# Binder substitutions against a GAD-related domain-containing protein

The target was a GAD-related domain-containing protein from Alphaproteobacteria.

Target sequence: MNDEIGVDFSGMNLQDYGPTDRSHPFDDILDVLGPMDFVEPVSQSEAERYRGRLPDGLLDFWVKNGRGALLQGYAWLCDPELLRPVLEAVFEGDPEYSADEFDCYIYAYDGRIQAWSAKNQACEIDLTAFDNATVDVHGPEPLPDVQFGTMTPDFFVAHYLRNRGYNLARDMDEEYTDYHLFTSASNRLGRLEPGEIFGFFPSRQMGGEGYPEDMRKVKIVEHLLFHAQLDRATLIGWEPIPDGGGLRRPVPIRKVGQQGE

Starting minibinder: MSELFELLLELLQIVIKKLEDDPEVKEKFSELKDDLEENPDEFNGLETIKELSKLKKEVKEDVEDEQKSEDVQDMVDQIIDKVF

Modelled complex:
């Protein structure tokens, strides 16, 4: 039997912190989410390698706080070079997007990853959570905000980090939510360590049901490379919702690596 | 905070208008918006997210027009992401 204590979010109180501050979006991230685990320090010179590639506020956050596990391993601020091979596999042959324009700065407990491109902004890659792999690239148009013009890259990334806490806490009673998958797997298998995720066996792409008991600790790079080589992911685009006030909806465009229409 | 609260209220009104032909679900979004407007000092972010998540589920179950249902669910997700 594993003697290791799992994860516990019973004391989380997100009401005390309010919404993301547009003027200083990174200042309260650790106050809201708690301290990181497995912290890797980042020097100014290391952060400068990503100047002009990643948002300035994220680089400043790295230098001040390091990189590590947020929310006891629910999400991981990582060295972008860790997942470079995964980006290369995902975008292989694509006529529109080059893998080297993206830097993966965070991955989730289940292998979902977020990357950033100075040209195309946010990119979410999901090879594992559903029966169909997806890649969601924002594109070069400004990040829309229906009331405030455009979101800055700093605000977008900081808000994404902060929103991990709200998503985790949201509905603790529903089955197969992130809360239940992550906490059940963590309590059964022990907390994740750097470079680990919980992978499904059988995988969701191969017909797995997605139960927490189907999860195993796996190495993220090996696991995601395997999934990237099974099927080409579907590229997701975004279009305006009619009479939606500037809000948009996802639509499938093409397979990554194929000539689009 | 008041800018993001005002954004929340305006986005809720857009959802309400989109649901013009779905009166039962429309009413529930209207009640949320009205409660927020009448009691702004009692605003609770996590409870609001939970209520929005419940309403998203009701849209999925009750709005028969598949495209409208998906659009409103996506609008609710974006409200949560942009405001909270």
């Amino acid at each position: 039997m594993n003697d290791e204590i799992g994860v516990d979010f019973s004391g989380m109180n997100l009401q005390d912190y309010g919404p993301t501050d547009r003027s200083h979006p990174f200042d309260d991230i650790l106050d809201v989410l708690g301290p990181m685990d497995f912290v890797e320090p980042v020097s100014q010179s290391e952060a400068e390698r990503y100047r002009g590639r990643l948002p300035d506020g994220l680089l400043d956050f790295w230098v001040k706080n390091g990189r590590g596990a947020l929310l006891q391993g629910y999400a991981w601020l990582c060295d972008p070079e860790l997942l470079r091979p995964v980006l290369e596999a995902v975008f292989e042959g694509d006529p529109e997007y080059s893998a080297d324009e993206f830097d993966c700065y965070i991955y989730a407990y289940d292998g979902r990853i977020q990357a950033w491109s100075a040209k195309n902004q946010a990119c979410e890659i999901d090879l594992t959570a559903f029966d169909n792999a997806t890649v969601d690239v924002h594109g070069p148009e400004p990040l829309p905000d229906v009331q405030f013009g455009t979101m800055t890259p700093d605000f977008f990334v900081a808000h994404y980090l902060r929103n991990r806490g709200y998503n985790l806490a949201r509905d603790m009673d529903e089955e197969y939510t992130d809360y239940h998958l992550f906490t059940s797997a963590s309590n059964r298998l022990g907390r994740l360590e750097p470079g680990e995720i919980f992978g499904f066996f059988p995988s969701r792409q191969m017909g797995g049901e997605g139960y927490p008991e189907d999860m195993r600790k796996v190495k993220i790079v090996e696991h995601l490379l395997f999934h990237a080589q099974l099927d080409r992911a579907t590229l997701i685009g975004w279009e305006p919702i009619p009479d939606g006030g500037g809000l948009r909806r996802p639509v499938p465009i093409r397979k990554v690596g194929q000539q689009g229409e | 905070m008041s800018e993001l609260f005002e954004l929340l209220l305006e986005l809720l009104q857009i959802v309400i208008k989109k649901l013009e032909d779905d009166p039962e679900v429309k009413e529930k979004f209207s009640e949320l918006k009205d409660d927020l407007e009448e009691n702004p000092d009692e605003f609770n972010g996590l409870e609001t997210i939970k209520e929005l998540s419940k309403l998203k589920k009701e849209v999925k179950e009750d709005v028969e027009d598949e495209q409208k249902s998906e659009d409103v669910q996506d609008m609710v997700d974006q409200i949560i992401d942009k405001v909270f």

Binding was never measured; every structure and outcome described here is a computed prediction.

## 1. D74Y

Relative to the starting design, D74Y was predicted to bind better. In binder helix 4, D74 had only grazed target R248, R249 and P250. Tyrosine rested against R249 and P250, probably because its ring offered more surface to the arginine chain and proline. This mutant became the template, the design on which further substitutions were made.

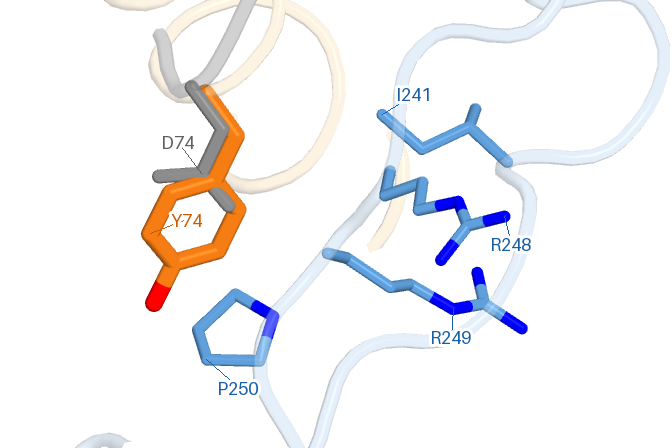
D74Y beside target R248, R249 and P250, with the old side chain gray, the new one orange and target residues blue. Only one of the repeated predictions is pictured each time, with dashes for its possible hydrogen bonds; only those that persist from model to model count as bonds in the text.

## 2. K82I

For K82I, predicted affinity stayed level. The helix 4 lysine had lain against target L247, whereas isoleucine only brushed L247 and H159. A shorter hydrophobic side chain apparently offered no advantage, and the template stood.

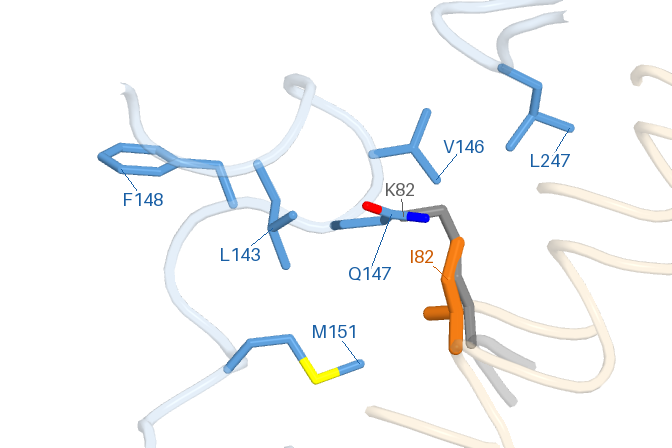
K82I with target L143, M151 and L247.

## 3. S53E and D71S

The S53E and D71S pair seemed to hurt modelled binding severely, and was dropped. S53, in helix 3, had touched target R170, while D71, in helix 4, had contacted target I241 and formed a salt bridge with R249. Serine cannot supply that charge, a plausible cost, but the mutant could not be placed reliably and neither substitution was tested alone.

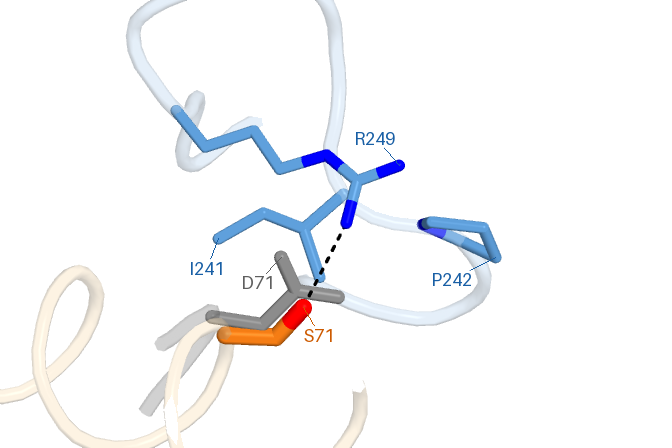
D71S with target I241, P242 and R249.

## 4. L11F and D81A

The L11F/D81A mutant was expected to bind on par with the template, and was not retained. In helix 1, phenylalanine met target L247 as leucine had. In helix 4, residue 81 kept its hydrogen bond to target H159, which used the binder's backbone and so needed no aspartate.

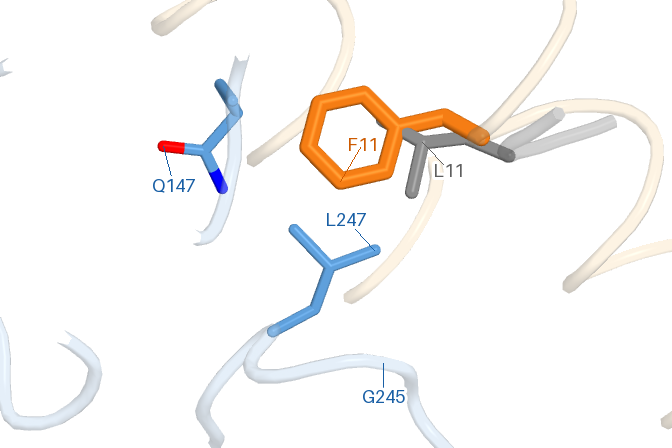
L11F with target Q147, G245 and L247.

## 5. I14Y and Q78Y

Compared with the template, I14Y with Q78Y was predicted to bind far worse. Helix 1 residue 14 still covered target G244 and G245. In helix 4, Y78 kept glutamine's contact with target L247 but lost both the packing against R248 and the hydrogen bond to its backbone. That loss may have mattered most, though crowding by Y14 could not be excluded. The pair was discarded.

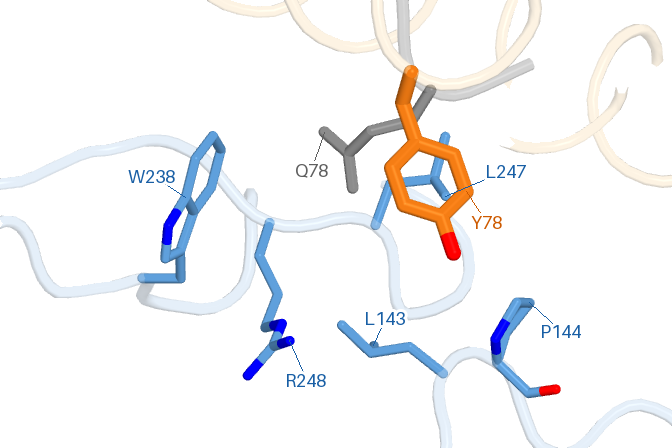
Q78Y with target W238, L247 and R248.

## 6. I49F and M75Q

With I49F and M75Q, predicted affinity fell, so neither was carried forward. In helix 3, F49 added target N167 to isoleucine's contacts with Y166 and R170. In helix 4, M75 had nestled against target I241, G244 and L247; glutamine kept I241 and L247 and hydrogen-bonded to the G244 backbone. A polar amide may have suited these nonpolar neighbours poorly despite the new bond.

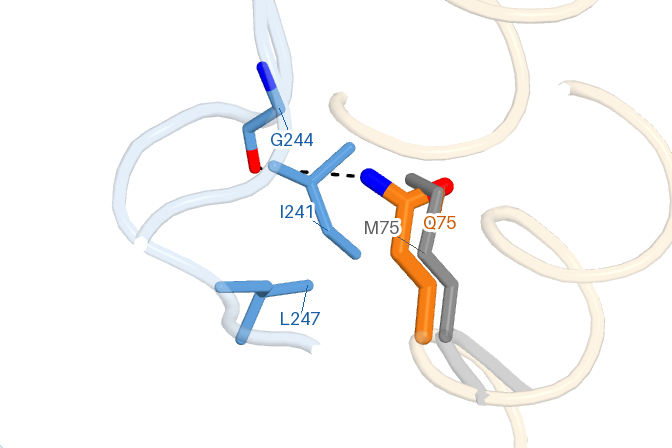
M75Q with target I241, G244 and L247.

## 7. M75V

The M75V substitution seemed to do great harm to computed binding, and M75 stayed. Valine reached only target L247, giving up I241 and G244, and binder Q78 no longer leaned on target R248. Hydrophobicity alone was apparently insufficient without methionine's length.

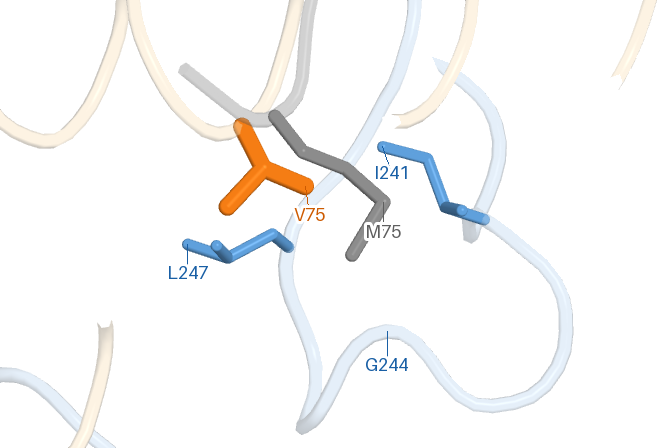
M75V with target I241, G244 and L247.

## 8. K18Q

The K18Q mutant was expected to bind much like the template, which was kept. The helix 1 lysine had hydrogen-bonded to the backbone of target P242; glutamine bonded to the backbones of both P242 and D243. Exposed hydrogen bonds compete with water, which may explain why the addition brought no clear gain.

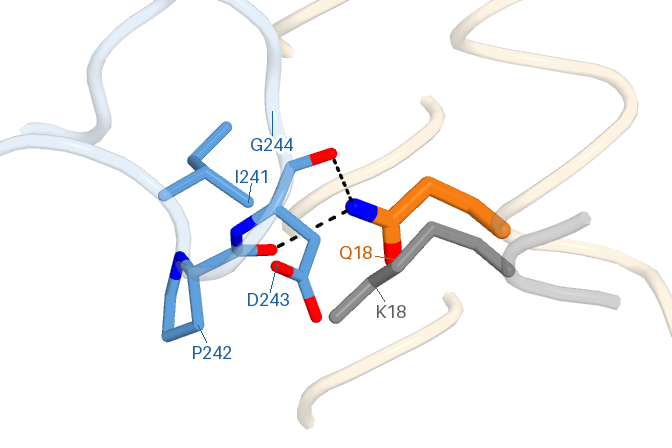
K18Q with target P242 and D243.

## 9. M75W

Relative to the template, M75W was predicted to bind far worse, and was set aside. The model found no reliable binding arrangement. The rigid indole was probably too bulky for the space methionine occupied among target I241, G244 and L247.

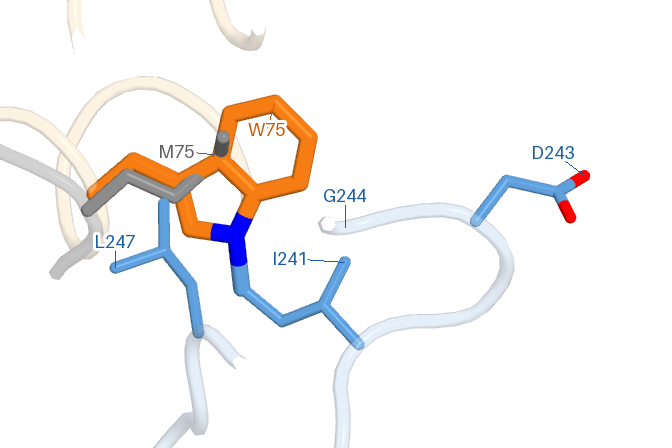
M75W with target I241, G244 and L247.

## 10. E3W and L7E

For E3W with L7E, both in helix 1, predicted affinity was essentially unchanged. W3 gave up glutamate's salt bridge and only skimmed target R22. E7 lost leucine's contact with target F148 and scarcely reached V146. A salt bridge appeared between binder K57 and target E174, but the contacts did not clearly explain the tolerance. The template remained.

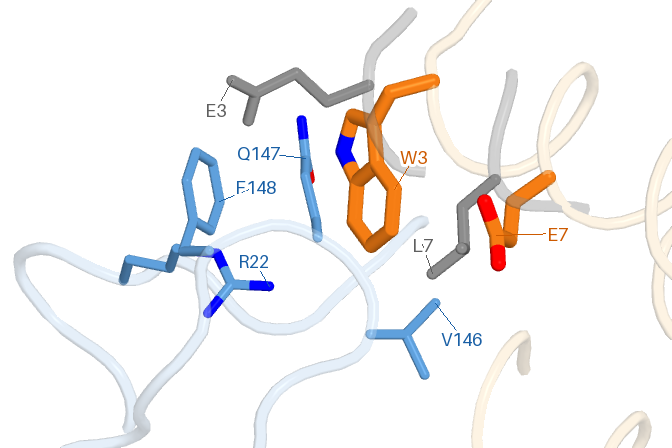
L7E and E3W with target R22, V146 and F148.

## 11. M1V and S53Y

Together, M1V and S53Y seemed to hurt modelled binding, and were not adopted. Neither residue at the binder's N-terminus held a lasting target contact. Residue 53 moved from target R170 to Y166, while binder L46 lost target A169 and binder K50 lost its salt bridge to target D173. The large ring may have unsettled helix 3, although its effect was not isolated.

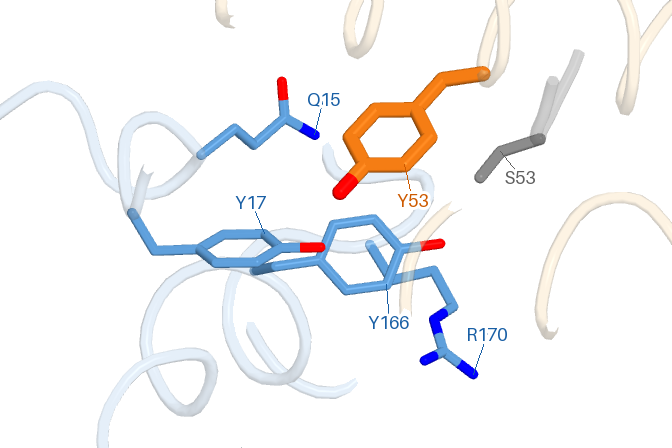
S53Y with target Y166 and R170.

## 12. L7W and D71Y

The L7W/D71Y mutant was expected to bind far more weakly than the template, and was abandoned. Its position on the target was uncertain. Tryptophan added bulk where L7 had met target F148, and tyrosine removed the charge that had paired with target R249. Both mutants lacking D71 fared very poorly, suggesting that this salt bridge mattered, but each carried another substitution.

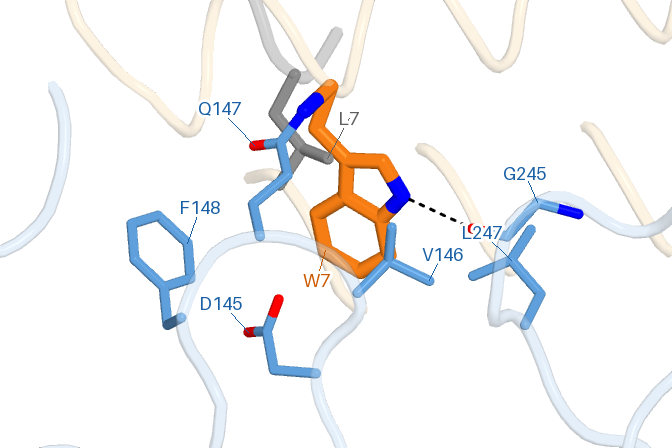
L7W with target V146, Q147 and F148.

## 13. K18Y and I49F

Against the template, K18Y with I49F was predicted to bind better, and this mutant took its place. Y18 exchanged lysine's hydrogen bond to the target P242 backbone for packing against I241 and D243. F49 again spanned target Y166, N167 and R170. Broader ring contacts plausibly helped, though neither substitution could be credited alone. The result also pointed to M75Q as the likelier liability in mutant 6.

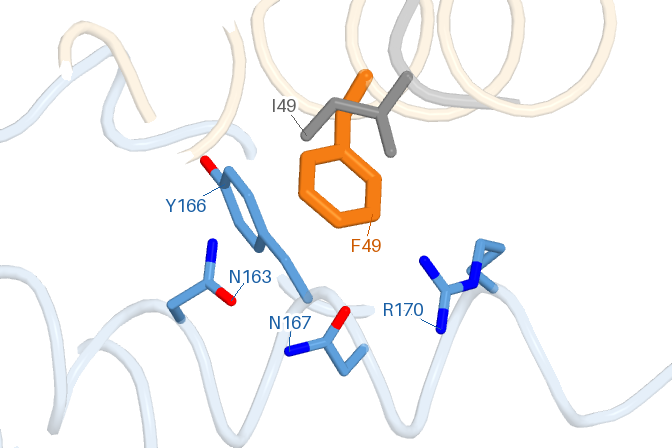
I49F with target Y166, N167 and R170.

## 14. F43Y and K82Y

With F43Y and K82Y, predicted affinity rose, and both entered the template. Binder loop residue 43 lost its contact with target P19. Y82 kept lysine's contact with target L143, added M151 and hydrogen-bonded to the E141 backbone. A ring tipped with a hydroxyl could serve both roles, unlike the earlier isoleucine. Binder E6 and E10 also gained contacts along target V146 to F148, so the source of the improvement remained uncertain.

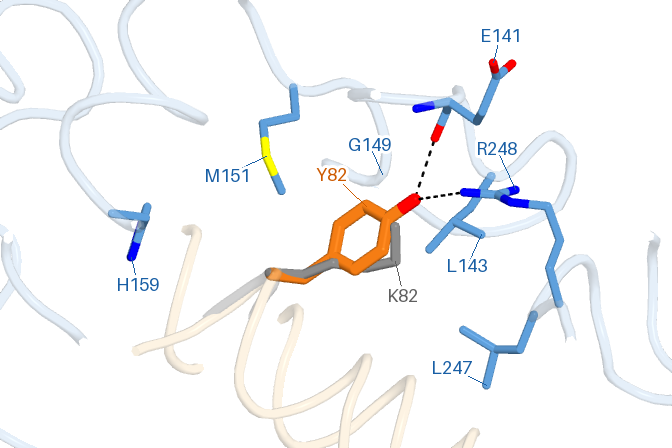
K82Y with target E141, L143 and M151.

## 15. E3L

The E3L substitution seemed to weaken computed binding, and was not kept. Glutamate had lain against target R22 and F148, whereas leucine hardly met R22. Binder L4, E6 and E10 lost contacts too, suggesting that helix 1 had loosened. The tolerance of E3W in mutant 10, on an earlier template, argued against a strict need for negative charge.

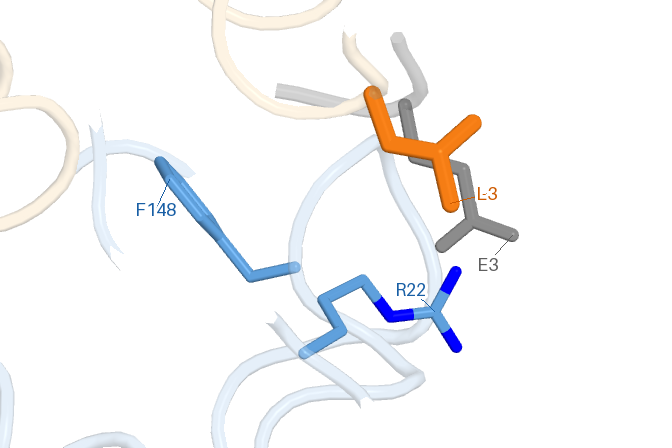
E3L with target R22 and F148.

## 16. Q67R

The Q67R mutant was expected to bind more weakly than the template, so Q67 remained. This helix 4 glutamine had made only glancing contact with target R249. Arginine brought a positive charge close to it, probably causing repulsion, and binder E3, E6 and E10 lost some packing as well.

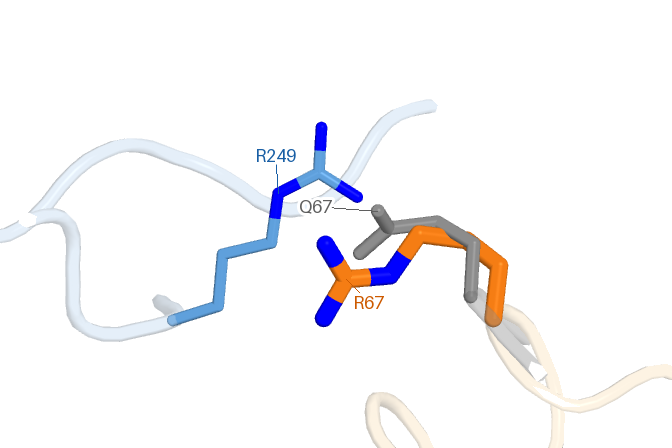
Q67R with target R249.

## 17. Y43W

Relative to the template, Y43W was predicted to bind worse, and was left out. Tryptophan reached target P19, which tyrosine had not steadily touched, but neighbouring binder N44 lost its hydrogen bond to target Q15. The larger ring may have shifted the loop at a cost exceeding the gain.

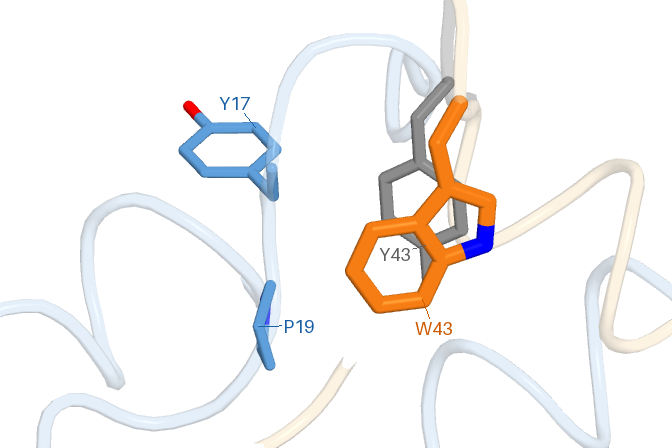
Y43W with target Y17 and P19.

## The final design

Mutant 14 was the best overall, carrying K18Y, F43Y, I49F, D74Y and K82Y. It was predicted to bind far better than the starting design, with a confidently modelled interface.

Final sequence: MSELFELLLELLQIVIKYLEDDPEVKEKFSELKDDLEENPDEYNGLETFKELSKLKKEVKEDVEDEQKSEDVQYMVDQIIDYVF

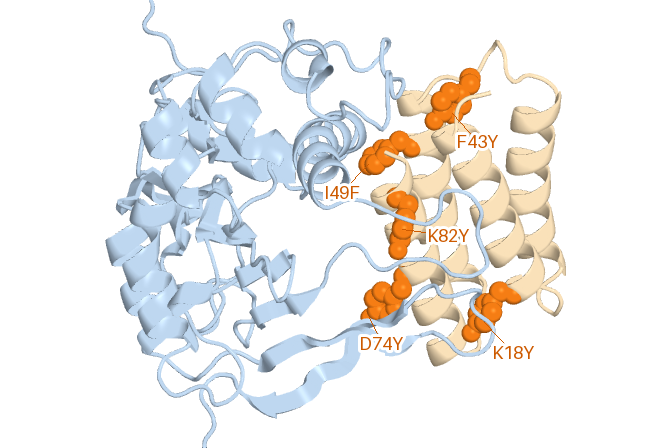
The final complex, with the target pale blue, the binder pale orange and side chains that differ from the start as orange spheres.

## What the target wants from a binder

The predictions favored a close fit between binder helix 4 and the target segment from I241 to P250. Position 75 needed a long, flexible, nonpolar side chain: methionine outperformed valine, tryptophan and, in a paired change, glutamine. Tyrosine at 74, against target R249 and P250, gave the only isolated gain. Paired substitutions also supported keeping an acid at 71 for target R249 and glutamine at 78 for the R248 backbone.

Elsewhere, the models favored aromatic rings, though only in combination: binder Y18 on target I241 and D243, F49 on Y166, N167 and R170, and Y82 between L143 and M151, bonded to the E141 backbone. Glutamate was preferred to leucine at binder position 3.

The predictions argued against positive charge at binder position 67, near target R249, and against tryptophan at 43. Less certainly, they disfavored large rings at 7, 14 and 53, and replacing the small serine at 53 with glutamate.